# Nanobody side chains at a loop-rich site on glutaminyl-tRNA synthetase

This site on a Flavobacteriaceae glutaminyl-tRNA synthetase posed a mixed chemical problem. A binder had to satisfy exposed loop backbone, pack against cysteine, methionine and histidine side chains, and accommodate both aspartates and a lysine. All structures and binding effects described here were computed, and none was measured.

Target sequence: MKKTVLILGLLFSFIACKKNYTSYNNVQAEASCGQCMFDMDGSGCDLAVKIEEEYYFIEGTAIDDYGDAHADDGFCKAIKKVTISGKAANGKINVSSFKINEE

Starting nanobody (VHH) sequence: QVQLVESGGGLVQAGGSLRLSCAASGSITGILLMGWYRQAPGKQRELVAAIYKKGGTHYADSVKGRFTLSRDNAKNTVYLQMNSLKPEDTAVYYCNVLAGIDYWGQGTQVTVSS

Structure prediction before any mutation:
Amino acid sequence: MKKTVLILGLLFSFIACKKNYTSYNNVQAEASCGQCMFDMDGSGCDLAVKIEEEYYFIEGTAIDDYGDAHADDGFCKAIKKVTISGKAANGKINVSSFKINEE
Amino acid sequence: QVQLVESGGGLVQAGGSLRLSCAASGSITGILLMGWYRQAPGKQRELVAAIYKKGGTHYADSVKGRFTLSRDNAKNTVYLQMNSLKPEDTAVYYCNVLAGIDYWGQGTQVTVSS
């Protein structure tokens, strides 16, 4: 009986250690208003990124950190090319770096 | 192909009210943002109020609680109700619709006397 309980406990431990995120390191992407430009869920204008065919709302920085979001070249009105690093899960990316590419 | 027609500007005393209207003279599809910007002499154009594609609204801090943006979806018309007007609200007000490209009205003058 004691050996059977230990074996079951070990099996649960191995199942629980599964990794559930994608890491990105200095990848090229497009950033803009997620709801407006990328047709993502919600009614506002929140900073999001398209990396290939994946869409993520951005955490760790906000749309207003990059000047006037509603200026002609703001993230609420334009799509900008960016270089991004972070960990992505559940439709969100927690950024470790985010840089608007010079053009 | 599409023109935005603003109306409702004018001269008003401080504390008064105005209601701006903006109507499209054609069919617009793919609207991402509709709203109002303003520009006072010597200043950059700034957002006053916007309604986003999916219905959320945003107001400049300087107008929150005094201005109300509303939309008539059937007419592709937006309204800006401006209450408790102040001299610092004096500007040219521009209607804006983002739908593939930016559409801008010609502007309507709002002057608030002290």

Residues were numbered sequentially along each chain, without an antibody numbering scheme. Each candidate carried swaps in the nanobody and was compared with the template, the best design up to that point, from which it was made.

(1) Gly56Asn in CDR2 was combined with Asn96Arg in CDR3. Gly56 had formed a backbone-to-backbone hydrogen bond with target Ser43, and Asn96 had hydrogen-bonded to target Lys77. Predicted affinity decreased sharply, and no reliable binding pose emerged. Arginine may have repelled Lys77, while asparagine may have crowded the backbone contact.

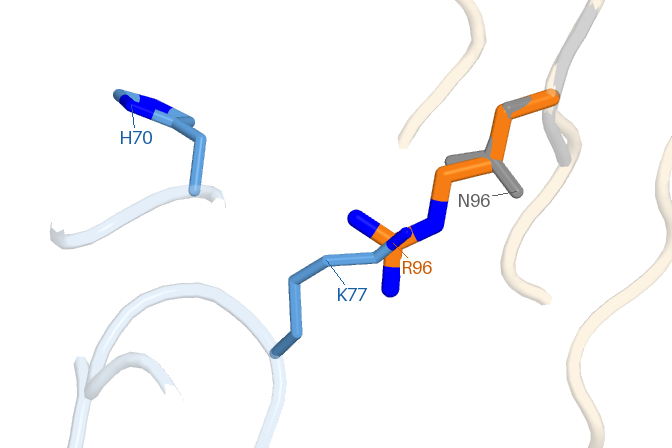
Asn96Arg is overlaid on the template's pose near target His70 and Lys77, with the old side chain gray, the new one orange and target residues blue. Here and below, any dashes link polar atoms that lie close in one sampled model; the text counts only contacts that most of the models share.

(2) This candidate carried Tyr52His and Asn96Gly. Tyr52, in CDR2, had packed against target Cys36, Gly44 and Cys45 and hydrogen-bonded to His70, while Asn96 had engaged Lys77. A much weaker binder was expected, and its placement was uncertain. Histidine was perhaps too short to span the tyrosine's contacts, and glycine had no side chain to offer Lys77.

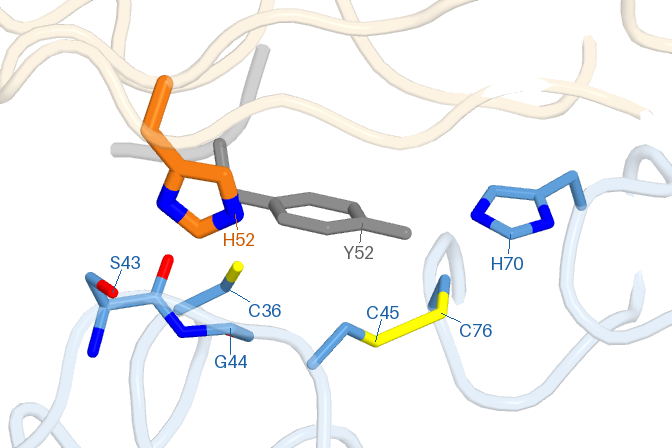
Tyr52His is overlaid on the template's pose among target Cys36, Gly44, Cys45 and His70.

(3) Tyr52Ser and Gly56Pro replaced the ring lying against the target's cysteines and the glycine paired with its Ser43. Predicted affinity fell steeply, leaving no dependable model of the complex. Serine lacks the ring's packing surface, and proline restricts the backbone and has no amide hydrogen, so either could have disrupted CDR2.

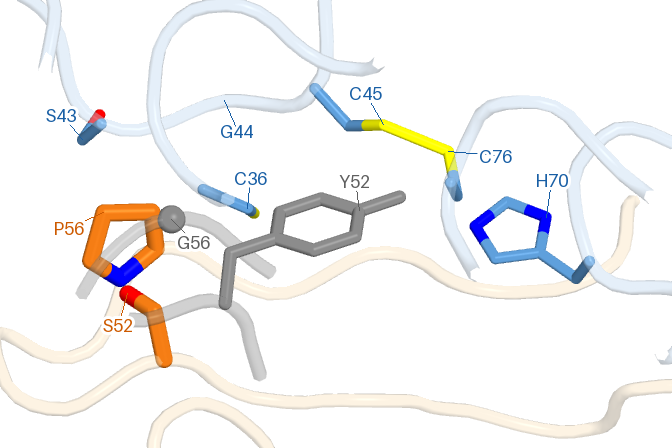
Tyr52Ser and Gly56Pro are superimposed on the template's pose beside target Cys36, Ser43, Gly44 and Cys45.

(4) Leu32Arg in CDR1 accompanied Lys54Arg in CDR2. Leu32 had rested on target Met37. Lys54 had hydrogen-bonded to the target backbone at Asp39 and Met40, packed against Asp39, Gly42 and Ser43, and formed a salt bridge with Asp39. Predicted affinity increased, and this candidate became the template. Arg32 touched target Cys36 as well as Met37. Arg54 kept only the backbone bonds and the Gly42 contact, and nanobody Tyr37 lost its hydrogen bond to target Lys77. The longer reach of Arg32 may have outweighed these losses, although the swaps were not tested separately.

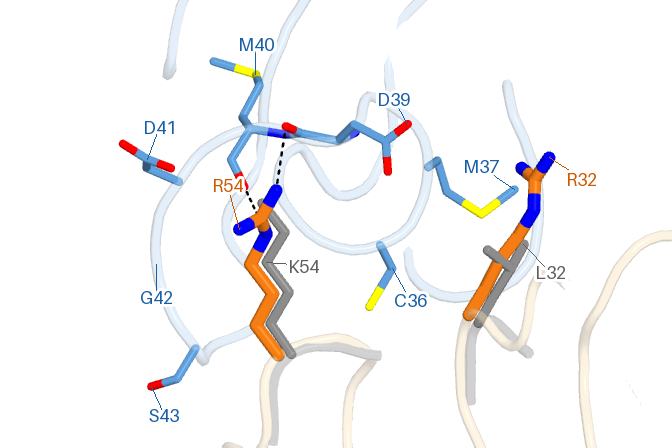
Leu32Arg and Lys54Arg are shown with target Cys36, Met37, Asp39, Met40 and Gly42.

(5) Gly56His was paired with Asp102Asn in CDR3. Gly56 had bonded to the backbone of target Ser43, and Asp102 had formed a salt bridge with target Lys77 while lying near the like-charged Asp72. The candidate was expected to bind far more weakly. His56 merely packed against Ser43, and Asn102 held Lys77 by a hydrogen bond. Elsewhere in the nanobody, Arg32 traded Met37 for a salt bridge with Asp39, Tyr37 regained Lys77 and Leu98 reached Met37, but Tyr52 lost Gly44 and Lys53 lost Cys36. The gains apparently could not offset a disturbed CDR2 and the missing Lys77 salt bridge.

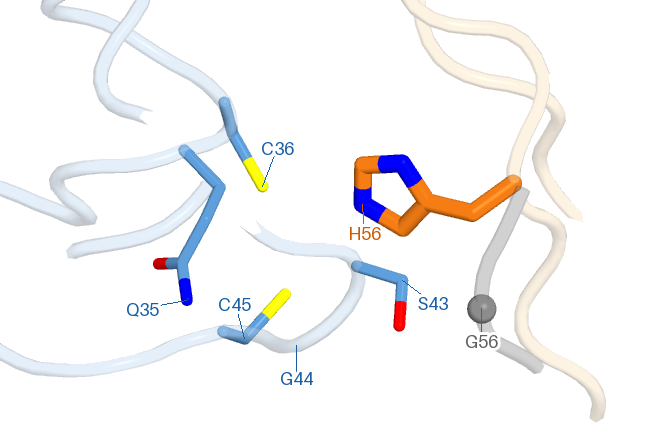
Gly56His is shown beside target Cys36, Ser43, Gly44 and Cys45.

(6) Arg32Tyr and Asn96Ser altered the residue covering target Cys36 and Met37 and a hydrogen-bond partner of target Lys77. A large decrease in predicted affinity followed. Tyr32 retained only Met37, and Ser96 hardly reached Lys77, suggesting that neither side chain could cover its predecessor's contacts.

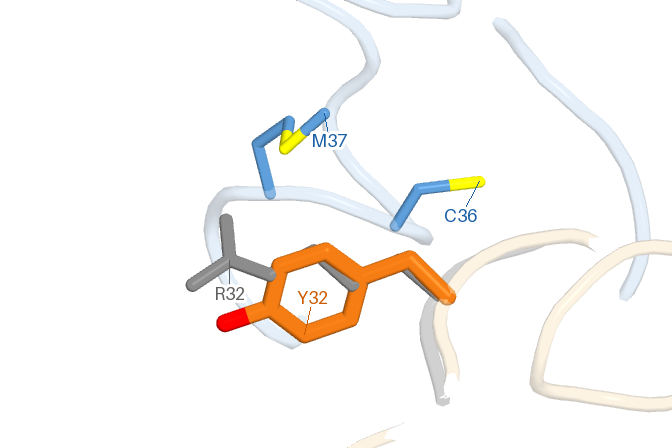
Arg32Tyr is shown against target Cys36 and Met37.

(7) Leu33Ile in CDR1 came with Gly56Ser. Leu33 had only grazed target His70 and Cys76, whereas Gly56 had bonded to Ser43. Predicted affinity dropped greatly, and the nanobody could not be placed with confidence. Position 56 may have needed glycine's backbone freedom, or isoleucine's branching may have disturbed the nanobody's own packing.

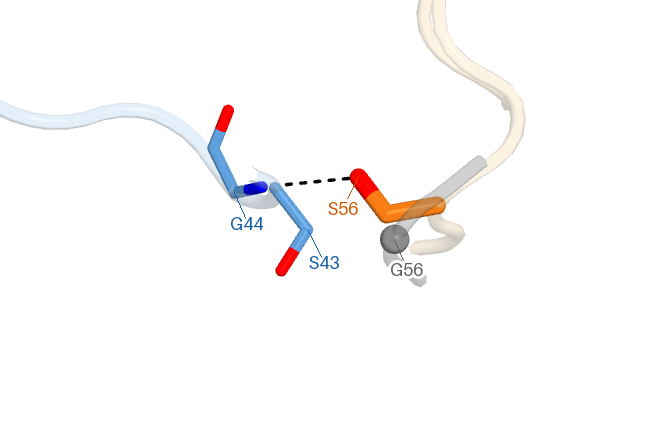
Gly56Ser is shown next to target Ser43 and Gly44.

(8) Tyr52Thr and Arg54Gln both lay in CDR2. Tyr52 had spanned the target's Cys36, Cys45 and His70, and Arg54 had bonded to its backbone at Asp39 and Met40. The result was expected to be a far weaker binder, with no trustworthy pose. Losing aromatic surface, a positive charge beside the acidic loop, or both was the likely cause.

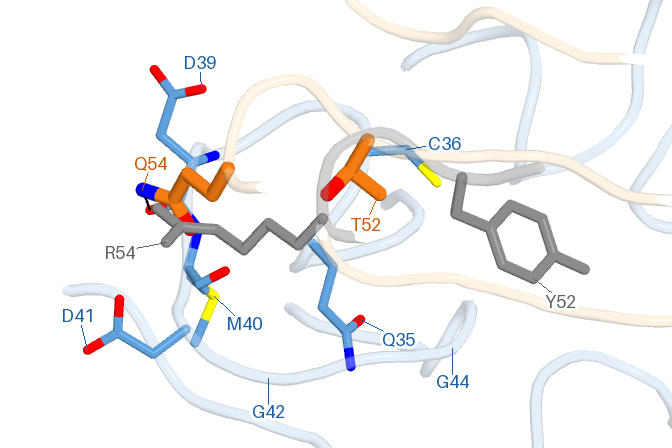
Tyr52Thr and Arg54Gln are shown with target Cys36, Asp39, Met40, Gly42 and Gly44.

(9) Lys53Asn in CDR2 was joined by Leu98Tyr in CDR3. Lys53 had touched target Cys36 and formed a salt bridge with Asp39, while Leu98 had leaned on target Lys77. Predicted affinity decreased substantially, and new contacts could not be assigned. Neutral asparagine presumably gave up the ion pair, and tyrosine may have been too bulky.

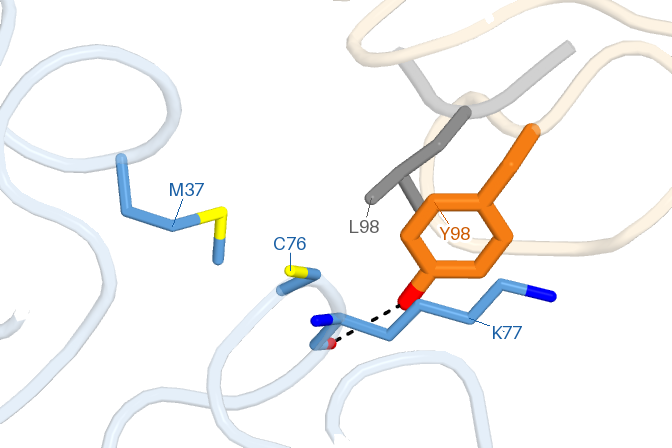
Leu98Tyr is shown near target Met37, Cys76 and Lys77.

(10) Lys53Arg was combined with the framework swap His58Asp. Lys53 had contacted target Cys36 and Asp39, and His58 had packed against target His70. Much weaker binding was predicted. Arg53 preserved the Asp39 salt bridge but left Cys36, and Asp58 scarcely met His70. Either loss of packing could have contributed, as could added negative charge near an acidic target.

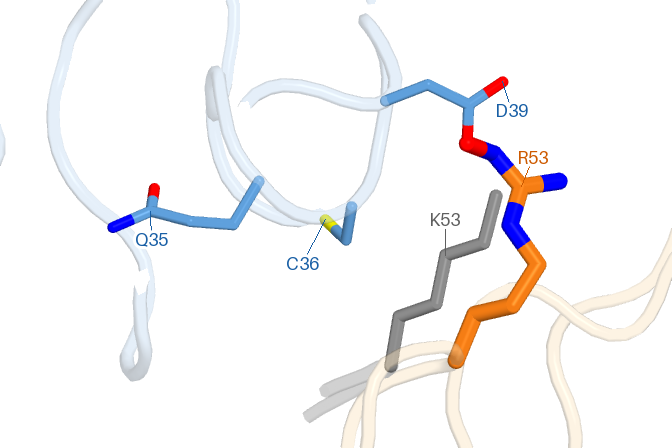
Lys53Arg is shown with target Gln35, Cys36 and Asp39.

(11) Tyr52Leu and Gly56Glu changed the residues that had gripped the target loop from Ser43 to Cys45. Predicted affinity fell far below the template's, and the pose was unresolved. Leucine could not reproduce tyrosine's hydrogen bond to target His70, and glutamate possibly crowded the loop.

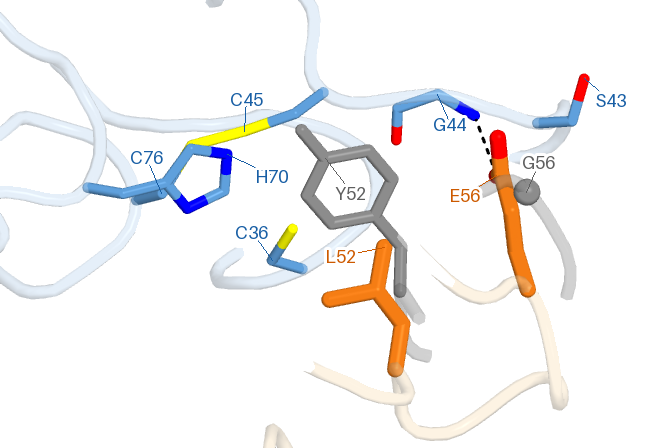
Tyr52Leu and Gly56Glu are shown with target Cys36, Ser43, Gly44, Cys45 and His70.

(12) Tyr52Asn and Asp102Glu replaced the hydrogen-bond partner of target His70 and the salt-bridge partner of target Lys77. This candidate was expected to be a much weaker binder and gave no reliable complex. Because glutamate kept the charge, the missing ring seemed the likelier cause, although the longer acid could also have fitted poorly.

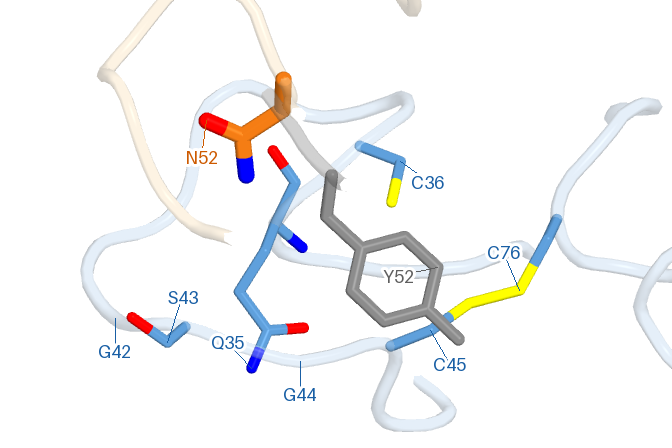
Tyr52Asn is shown among target Cys36, Gly44, Cys45 and Cys76.

(13) Lys53Arg and Arg54Lys exchanged neighbouring basic residues. Lys53 had engaged target Cys36 and Asp39, while Arg54 had touched target Gly42 and bonded to the Asp39 and Met40 backbone. A stronger binder was expected, and it became the template. Arg53 kept the salt bridge and Cys36 packing, adding a hydrogen bond to the Cys36 backbone and packing against Asp39. Lys54 retained the arginine's contacts and recovered its packing and salt bridge with Asp39. This order probably let both charges engage the aspartate. Since Arg53 had also appeared in candidate 10, its value seemed to depend on the residues around it.

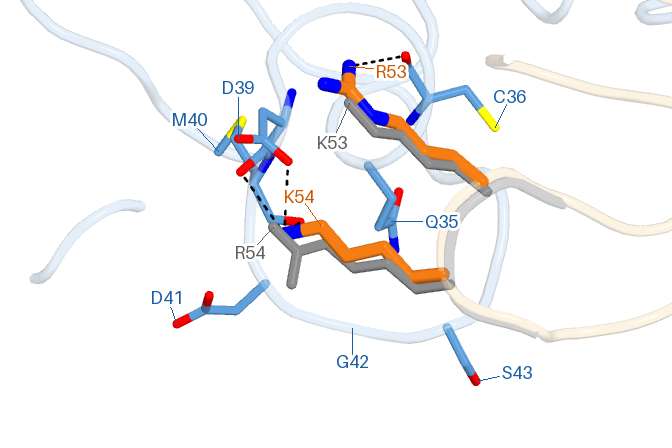
Lys53Arg and Arg54Lys are shown with target Cys36, Asp39, Met40 and Gly42.

(14) Tyr52Glu was paired with Asp102Glu. Tyr52 had covered target Cys36, Gly44 and Cys45, and Asp102 had paired with target Lys77. Predicted affinity decreased steeply, without a credible pose. A carboxylate was probably a poor substitute for a ring against this uncharged patch, though the effect of Glu102 was not isolated.

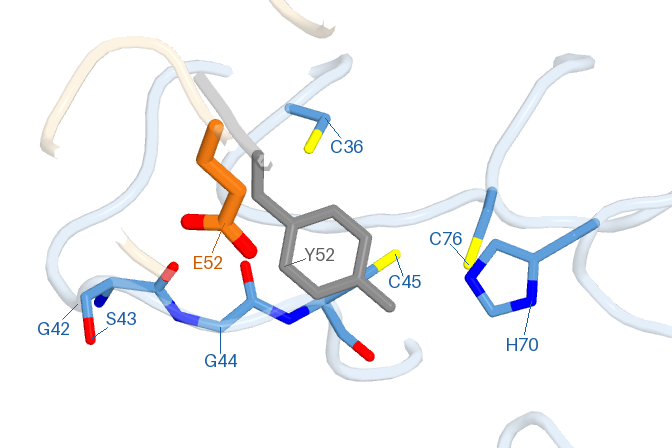
Tyr52Glu is overlaid on the template's pose near target Cys36, Gly44, Cys45 and His70.

(15) Lys54Tyr and Asn96Glu altered contacts with the target's Asp39 loop and its Lys77, respectively. Binding was predicted to be far weaker, and the arrangement of the complex was uncertain. Glutamate might have paired with Lys77, but any such benefit was apparently outweighed by poor fit or the loss of lysine's charge beside Asp39.

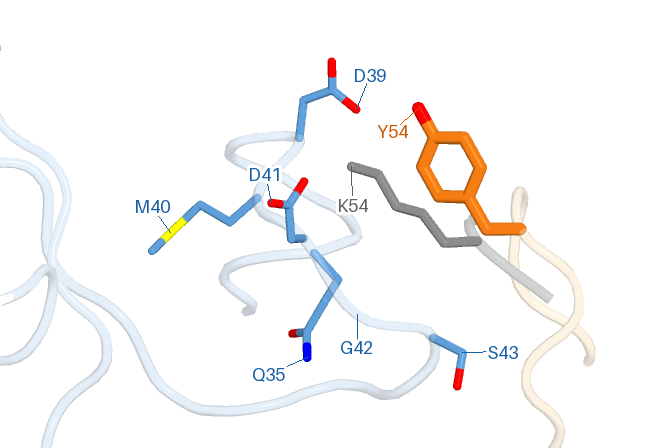
Lys54Tyr is superimposed on the template's pose beside target Asp39, Met40 and Gly42.

(16) Leu33Arg and Tyr52Arg replaced a leucine that had brushed target His70 and Cys76 and the tyrosine that had linked target Cys36, Cys45 and His70. Predicted affinity decreased greatly, and no dependable contacts were available to explain it. Long, charged side chains may have been hard to bury there.

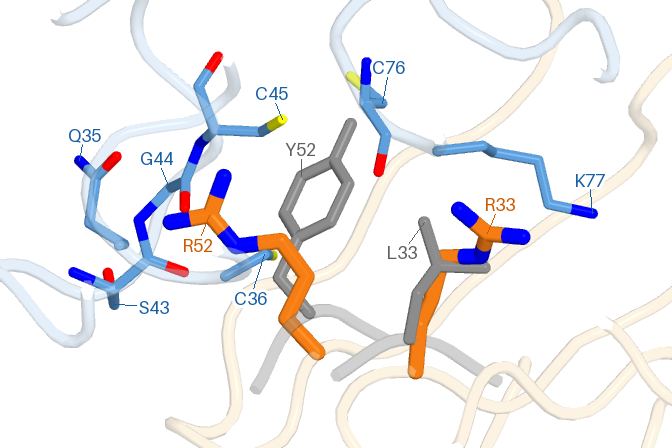
Leu33Arg and Tyr52Arg are overlaid on the template's pose near target Cys36, Cys45, Cys76 and Lys77.

Candidate 13 was the best design overall and was expected to be a much stronger binder than the starting nanobody. Its net swaps were Leu32Arg and Lys53Arg, position 54 having returned to lysine. Its confidently modelled interface also included a salt bridge from framework Arg45 to target Asp72.

Final sequence: QVQLVESGGGLVQAGGSLRLSCAASGSITGIRLMGWYRQAPGKQRELVAAIYRKGGTHYADSVKGRFTLSRDNAKNTVYLQMNSLKPEDTAVYYCNVLAGIDYWGQGTQVTVSS

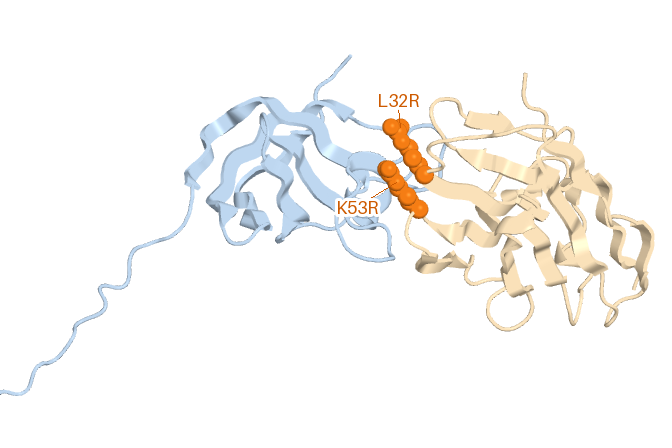
The final complex is shown with the target pale blue, the nanobody pale orange and the side chains that differ from the start as orange spheres.

The predictions favored a nanobody with long, basic side chains facing the target's Cys36 to Met40 stretch: Arg32 for packing, and Arg53 and Lys54 for backbone hydrogen bonds and salt bridges to Asp39. They also favored keeping Tyr52, which combined aromatic packing with a hydrogen bond, and Gly56, which allowed the backbones to meet. Framework Tyr37, Leu47 and His58 supplied packing around target His70, while polar Asn96, hydrophobic Leu98 and acidic Asp102 held target Lys77. The changes to avoid were replacing Tyr52, Gly56 or these CDR3 residues, removing the positive charge at 53 or 54, and placing an acid at 58. Because swaps always came in pairs, each single-position preference remained an inference.